Researcher: The target is a DUF2249 domain-containing protein from Halobacteria. Its largely helical site mixes greasy side chains with histidines and acidic residues, so a binder must cover hydrophobic surface while accommodating charge. Our binder is an antibody Fv, numbered sequentially along each chain.

Target sequence: MNVQVMPATTIDLRETPPPERHSKIHDSFEALSSGETLRIINDHEPKPLFYEMQAEVEAFDAANYQCEQDGPQKFVADLPKQ

Starting design: VH: QVQLVQSGGGVVQPGRSLKLSCLASGYFFIWMKMNWVKQRPGRGLEWIGRIYWSSGKTHYNQDFKDRFTISRDKSKNTLYLQMNSLRPEDTAVYYCARLRKRYFKDWGQGTLVTVSS VL: DIQMTQSPSTLSASVGDRVTITCKASENINKHLSWYQQKPGKAPKLLIYGASTLQTGVPSRFSGSGSGTDFTLTISSLQPDDFATYYCGQSNESSSTFGQGTKVEVK

Structure prediction before any mutation:
Amino acid sequence: MNVQVMPATTIDLRETPPPERHSKIHDSFEALSSGETLRIINDHEPKPLFYEMQAEVEAFDAANYQCEQDGPQKFVADLPKQ
Amino acid sequence: QVQLVQSGGGVVQPGRSLKLSCLASGYFFIWMKMNWVKQRPGRGLEWIGRIYWSSGKTHYNQDFKDRFTISRDKSKNTLYLQMNSLRPEDTAVYYCARLRKRYFKDWGQGTLVTVSS
Amino acid sequence: DIQMTQSPSTLSASVGDRVTITCKASENINKHLSWYQQKPGKAPKLLIYGASTLQTGVPSRFSGSGSGTDFTLTISSLQPDDFATYYCGQSNESSSTFGQGTKVEVK
């Protein structure tokens, strides 16, 4: 049974201007402590972000990535740091 | 594939400054890590420093941090190396390189800087 | 700082020879070791990462081994295209270092 970790930080990309998104995602994840989770809210599942982090970010706990739809145009993705 | 095209080298007198450029093209990652590497004629590779593309955070080899500054312009997809107070021992080929996780996967073609008295 | 020491500095060999180059780290770097090939006038080229994983397109005569502090690059049967200088390297979050290089030249 997987116990879902409460996020240390949440970013709503739907409310973030596009030019600011990459920096905000990067800085928020890097600021996490080991064992913490960055939650992002988006209008679709952020698969390109997941694949980049899986390939490039050693601290990303890809095995415990989760994404659920929480309403119309609302996807909640949890990005754990290990 | 990431392609790295360098420019900005040349012959300069000691005490002068020079700014090298490295234009990156191809797919860009949020976690892109760009580096500069020095190679004196007939000598080995010497890491100068790196910049994390999204945050602009830098790390330097202590031998270089007082005279060399790494920066980037995200709108131009260009990495820079500012070299100040140049000395004859700064004569070298300078490479830009992209670090993927823990290894240098992509390299620029190199830029020759000659510092002559 | 992690220092990387390669040996030998220069190696004379003939086509067909088995060539072995070693790299020693000043502290444990697990398997976080990479090997690069450089020919005169050219940028370095990645050969091996993670101590033993061949980069795409690298001929199978190249192999890498080791972990901790002692690492080896082997060319099982040297080819004319393999005369070059080889570097080991390691990177962590805040720094990178290279070995001083091994020049493999015609005997």

Modeller: Every structure and binding verdict here is computed, not measured. At the start, heavy-chain Trp31 lies against target Ile25, His26, Phe29, Met53 and Val57, and hydrogen-bonds to Glu30. Basic residues in heavy-chain CDR-H3 face target Glu56 and Glu58.

Researcher: What consequence does heavy-chain W31Y+S54Y have for binding?

Modeller: Predicted binding becomes weaker. The mutations replace Trp31 on the hydrophobic patch and put a bulky ring where Ser54 touched target His26. The candidate has no reliable pose, so neither tyrosine can be singled out.

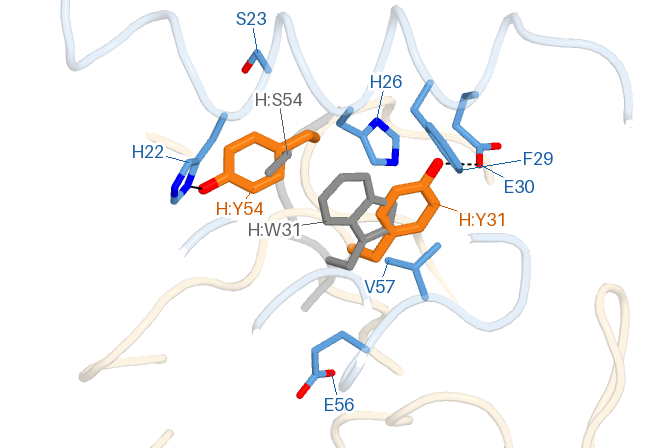
Heavy-chain W31Y+S54Y near target His26, Phe29 and Val57, with old side chains gray, new ones orange and target residues blue. Throughout, dashed lines are the polar contacts of just the one model drawn; a bond that most other predictions lack is treated as absent in the text.

Researcher: Does heavy-chain I30G+W31F sacrifice binding strength?

Modeller: Yes, the prediction is weaker. Ile30 rested against target His22, His26 and Glu52. Glycine removes that side chain and may loosen the loop, but the ring at 31 shrinks too, and the new contacts are uncertain.

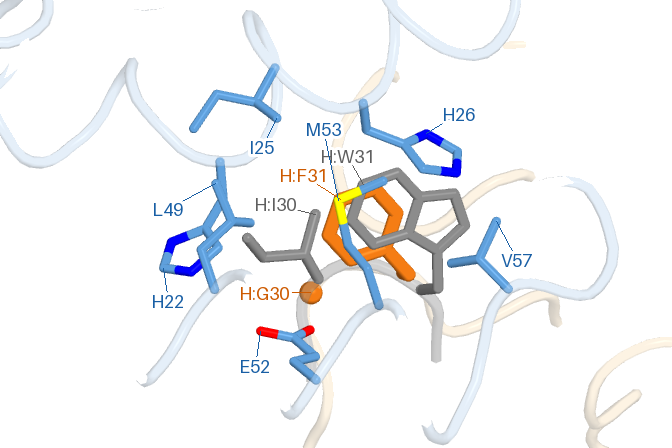
Heavy-chain I30G+W31F beside target His22, His26, Glu52 and Met53.

Researcher: Summarise the binding consequence of heavy-chain W31N with light-chain E93N.

Modeller: Greatly reduced predicted binding, with no dependable placement. Light-chain Glu93 had no lasting target contact, so I suspect the exchange of a large ring for a small amide on the hydrophobic patch, though the two mutations are not separated.

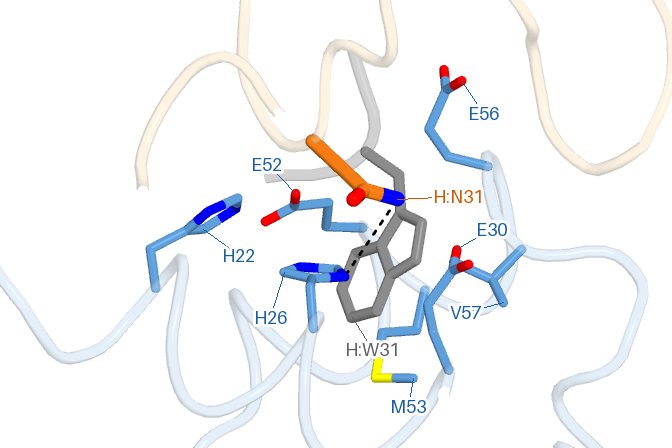
Heavy-chain W31N near target His26, Glu30, Met53 and Val57.

Researcher: What follows from heavy-chain S54R+R98A?

Modeller: Modelled binding weakens. Alanine cannot keep Arg98's salt bridge to target Glu56, and arginine is much longer than the serine beside target His26. Without a trustworthy pose, either could be responsible.

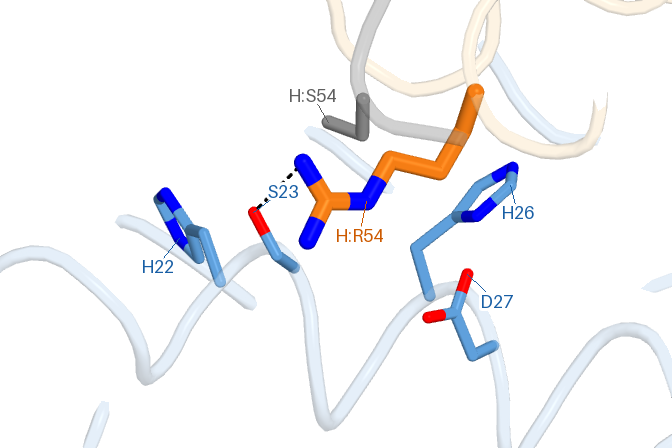
Heavy-chain S54R beside target His22, Ser23, His26 and Asp27.

Researcher: Does heavy-chain S55N cost any strength?

Modeller: No, predicted strength improves greatly. Ser55, in CDR-H2, only grazed target His26. Asparagine reaches further and hydrogen-bonds to target Asp27, which probably explains the gain, since an amide is a good donor for a carboxylate. This candidate becomes the running best.

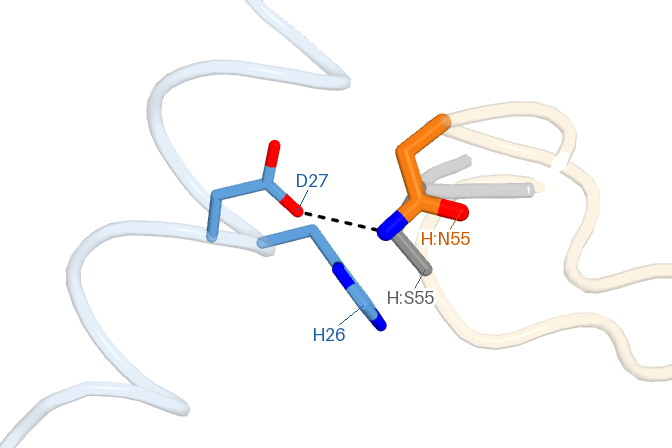
Heavy-chain S55N beside target His26 and Asp27.

Researcher: Sum up heavy-chain N55S+R100Q.

Modeller: Sharply reduced predicted binding. Returning to serine removes the bond to target Asp27. Gln100 still touches target Glu56 and bonds to the Ala55 backbone, but being neutral, it loses arginine's salt bridge to Glu56. Both losses plausibly matter, and the running best stands.

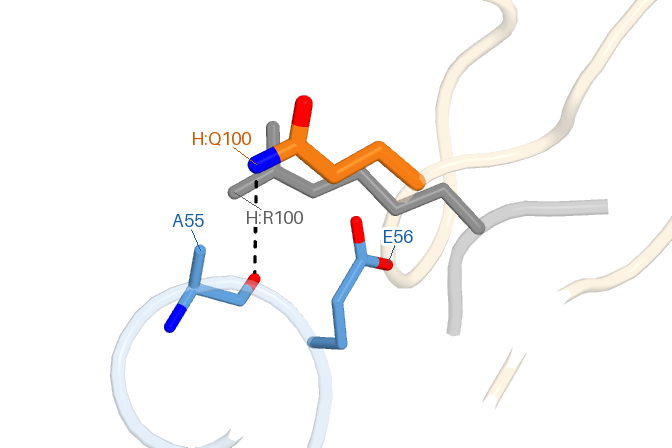
Heavy-chain R100Q beside target Ala55 and Glu56.

Researcher: How does heavy-chain F28T+W31F affect binding?

Modeller: Binding is expected to become stronger. Thr28 gives up Phe28's contact with target Glu52. Phe31 loses the hydrogen bond to target Glu30 but covers the same patch and keeps the backbone bond to Glu52. Meanwhile, heavy-chain Phe29 settles against target Glu52 and Glu56, and heavy-chain Tyr52 against target His26. The gain may come from that repacking, and both mutations join the running best.

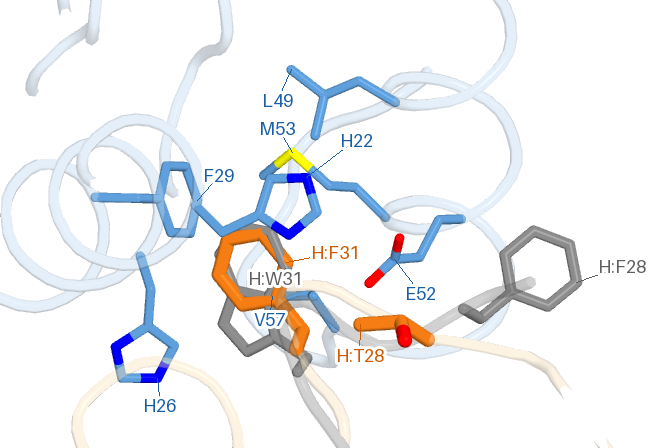
Heavy-chain F28T+W31F near target His26, Phe29, Glu52, Met53 and Val57.

Researcher: Does heavy-chain F31W+Y52K give up strength?

Modeller: Yes, a great deal in the prediction. Tryptophan regains the bond to target Glu30 and adds contact with Leu49, but Lys52 only brushes target His26, where tyrosine packed. Heavy-chain Lys101 also loses its backbone bond to target Glu56 and its contact with Val57. Restoring one hydrogen bond apparently cannot offset those changes.

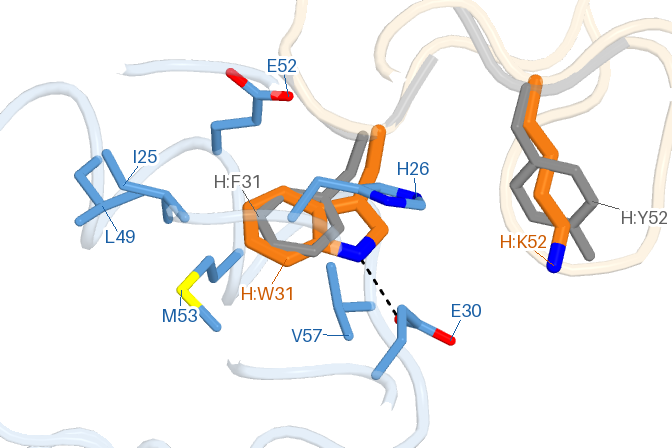
Heavy-chain F31W+Y52K near target His26, Glu30, Leu49 and Met53.

Researcher: Summarise heavy-chain S54Q.

Modeller: Essentially unaltered predicted binding. Glutamine extends serine's contact with target His26 to His22 and Ser23. However, heavy-chain Tyr52 leaves His26, and heavy-chain Asn55 loses its bond to target Asp27. The gains and losses seem to cancel, and Ser54 stays.

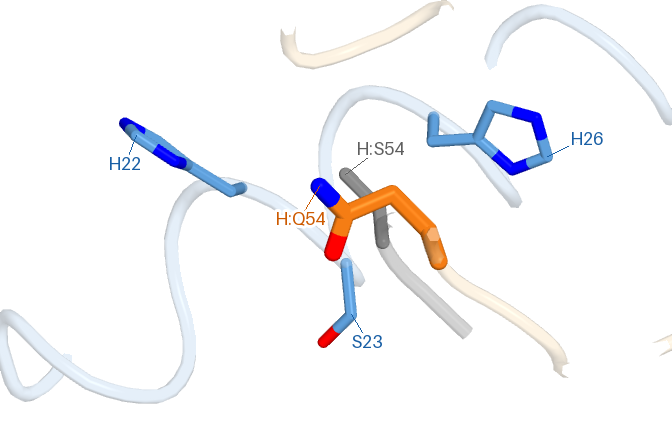
Heavy-chain S54Q beside target His22, Ser23 and His26.

Researcher: What does heavy-chain F31L+S54N do to binding?

Modeller: Predicted binding becomes much weaker, and no pose is convincing. Leucine is hydrophobic but lacks the flat ring that spanned the patch around target Phe29 and Met53. That may matter, although Asn54, replacing the serine by target His26, could contribute.

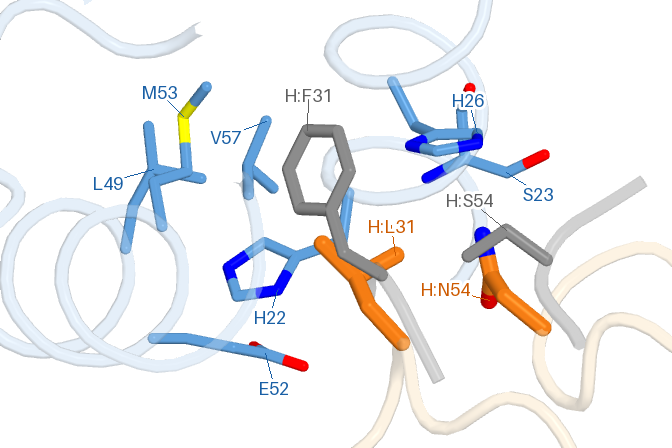
Heavy-chain F31L+S54N near target His22, His26, Met53 and Val57.

Researcher: Is strength sacrificed with heavy-chain I30M+R100E?

Modeller: Yes, heavily, as modelled. Glutamate puts a negative charge where Arg100 paired with target Glu56, so repulsion is plausible. Methionine also replaces the branched Ile30 against the target histidines with a more flexible chain. The pose is too uncertain to apportion the loss.

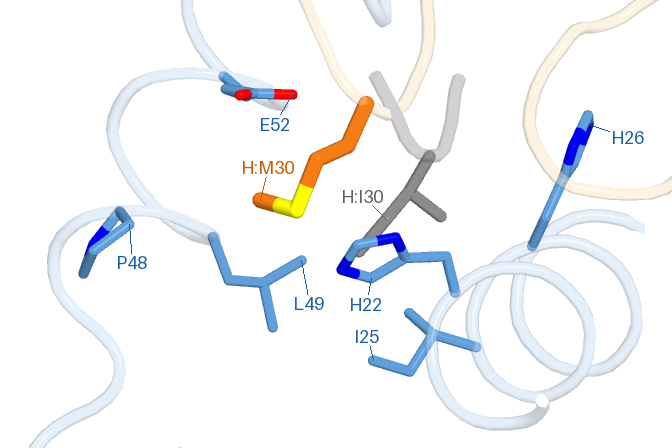
Heavy-chain I30M beside target His22, Ile25, His26 and Glu52.

Researcher: Give me the summary for heavy-chain T28S+S54L.

Modeller: Much reduced predicted binding. Ser28 just skims target Glu52, and Leu54 adds target His22 to the His26 contact. Heavy-chain Phe31 loses target Ile25, while heavy-chain Tyr52 and Asn55 lose target His26 and Asp27 respectively. Those last two losses also came with Gln54, so the contacts only partly explain this drop.

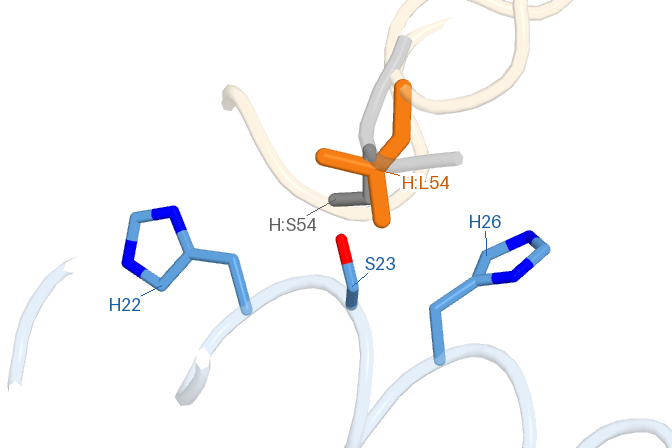
Heavy-chain S54L beside target His22, Ser23 and His26.

Researcher: What is the consequence of heavy-chain F29L+S54Q?

Modeller: Computed binding becomes stronger. Leu29 keeps phenylalanine's contacts with target Glu52 and Glu56. Gln54 lies against target His22 and His26 and now hydrogen-bonds to Ser23, though the heavy-chain Tyr52 and Asn55 contacts go again. Since S54Q alone changed little, Leu29 appears to help in this combination, perhaps by letting the loops sit differently. Both mutations enter the running best.

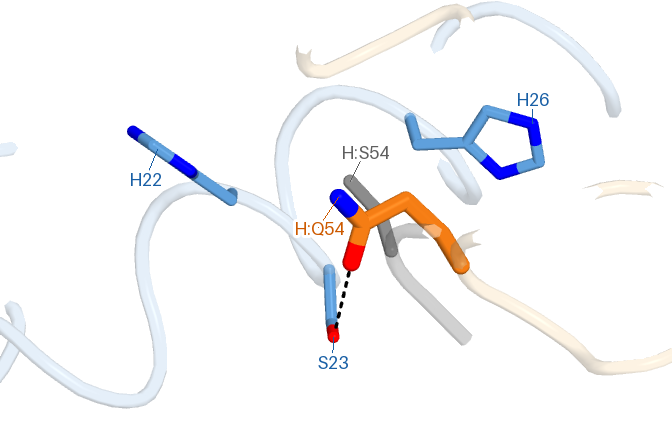
Heavy-chain S54Q beside target His22, Ser23 and His26.

Researcher: Does heavy-chain F31R+R100G sacrifice strength?

Modeller: Yes, the predicted loss is large. Arginine brings a charge to Phe31's hydrophobic patch, and glycine removes Arg100's packing and salt bridge at target Glu56. Either could hurt, and the candidate cannot be placed with confidence.

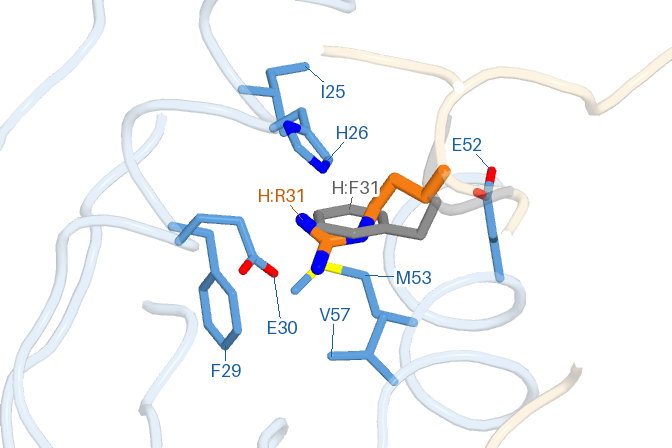
Heavy-chain F31R, laid onto the earlier design's pose, near target Ile25, Phe29, Glu30 and Met53.

Researcher: Summarise heavy-chain F31N+R102K.

Modeller: Greatly reduced predicted binding, again without a reliable pose. Arg102 hardly reached target Glu58, and lysine keeps its charge. Losing the ring at 31 is the likelier cause, consistent with the earlier Asn31 candidate.

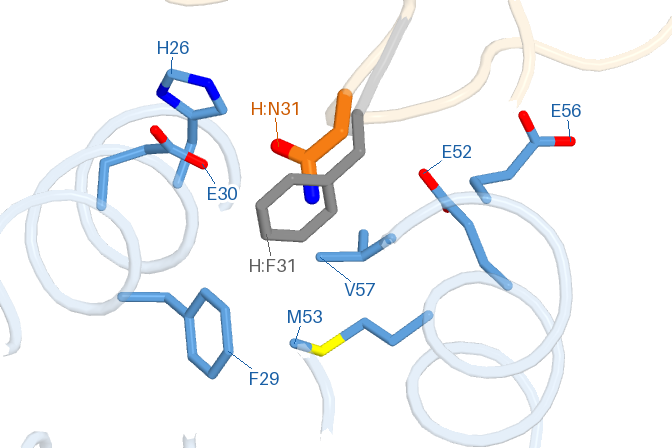
Heavy-chain F31N, laid onto the earlier design's pose, near target His26, Phe29, Met53 and Val57.

Researcher: Which design is best overall?

Modeller: The one carrying heavy-chain F28T+F29L+W31F+S54Q+S55N. It has a confidently modelled interface and is predicted to bind far better than the start.

Final design: VH: QVQLVQSGGGVVQPGRSLKLSCLASGYTLIFMKMNWVKQRPGRGLEWIGRIYWQNGKTHYNQDFKDRFTISRDKSKNTLYLQMNSLRPEDTAVYYCARLRKRYFKDWGQGTLVTVSS VL: DIQMTQSPSTLSASVGDRVTITCKASENINKHLSWYQQKPGKAPKLLIYGASTLQTGVPSRFSGSGSGTDFTLTISSLQPDDFATYYCGQSNESSSTFGQGTKVEVK

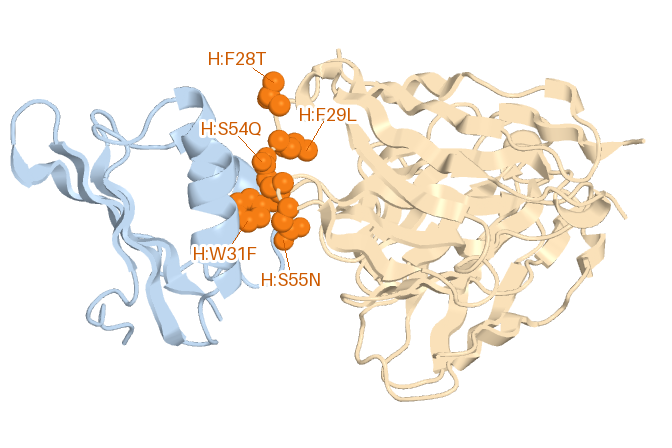
The final complex, with the target pale blue, the binder pale orange and side chains that differ from the start as orange spheres.

Researcher: What does this target want from a binder?

Modeller: The predictions favor an aromatic ring at heavy-chain 31, phenylalanine in the best design, over target Ile25, His26, Phe29, Met53 and Val57. Beside it, they favor heavy-chain Leu29 and Ile30, with the backbones of 30 and 31 bonding to target Glu52.

At the polar edge, they favor neutral amides. Heavy-chain Gln54 reaches target Ser23 when combined with Leu29. Heavy-chain Asn55 brought a large predicted gain, although its bond to target Asp27 is absent from the final model.

Around target Glu56 and Glu58, they favor positive charge, with heavy-chain Arg98 and Arg100 forming salt bridges to Glu56 and Lys101 lying along that stretch. They argue against nonaromatic residues at 31, leucine, tyrosine or arginine at 54, and neutralising or reversing those positive charges, with the caution that each was tested alongside another mutation.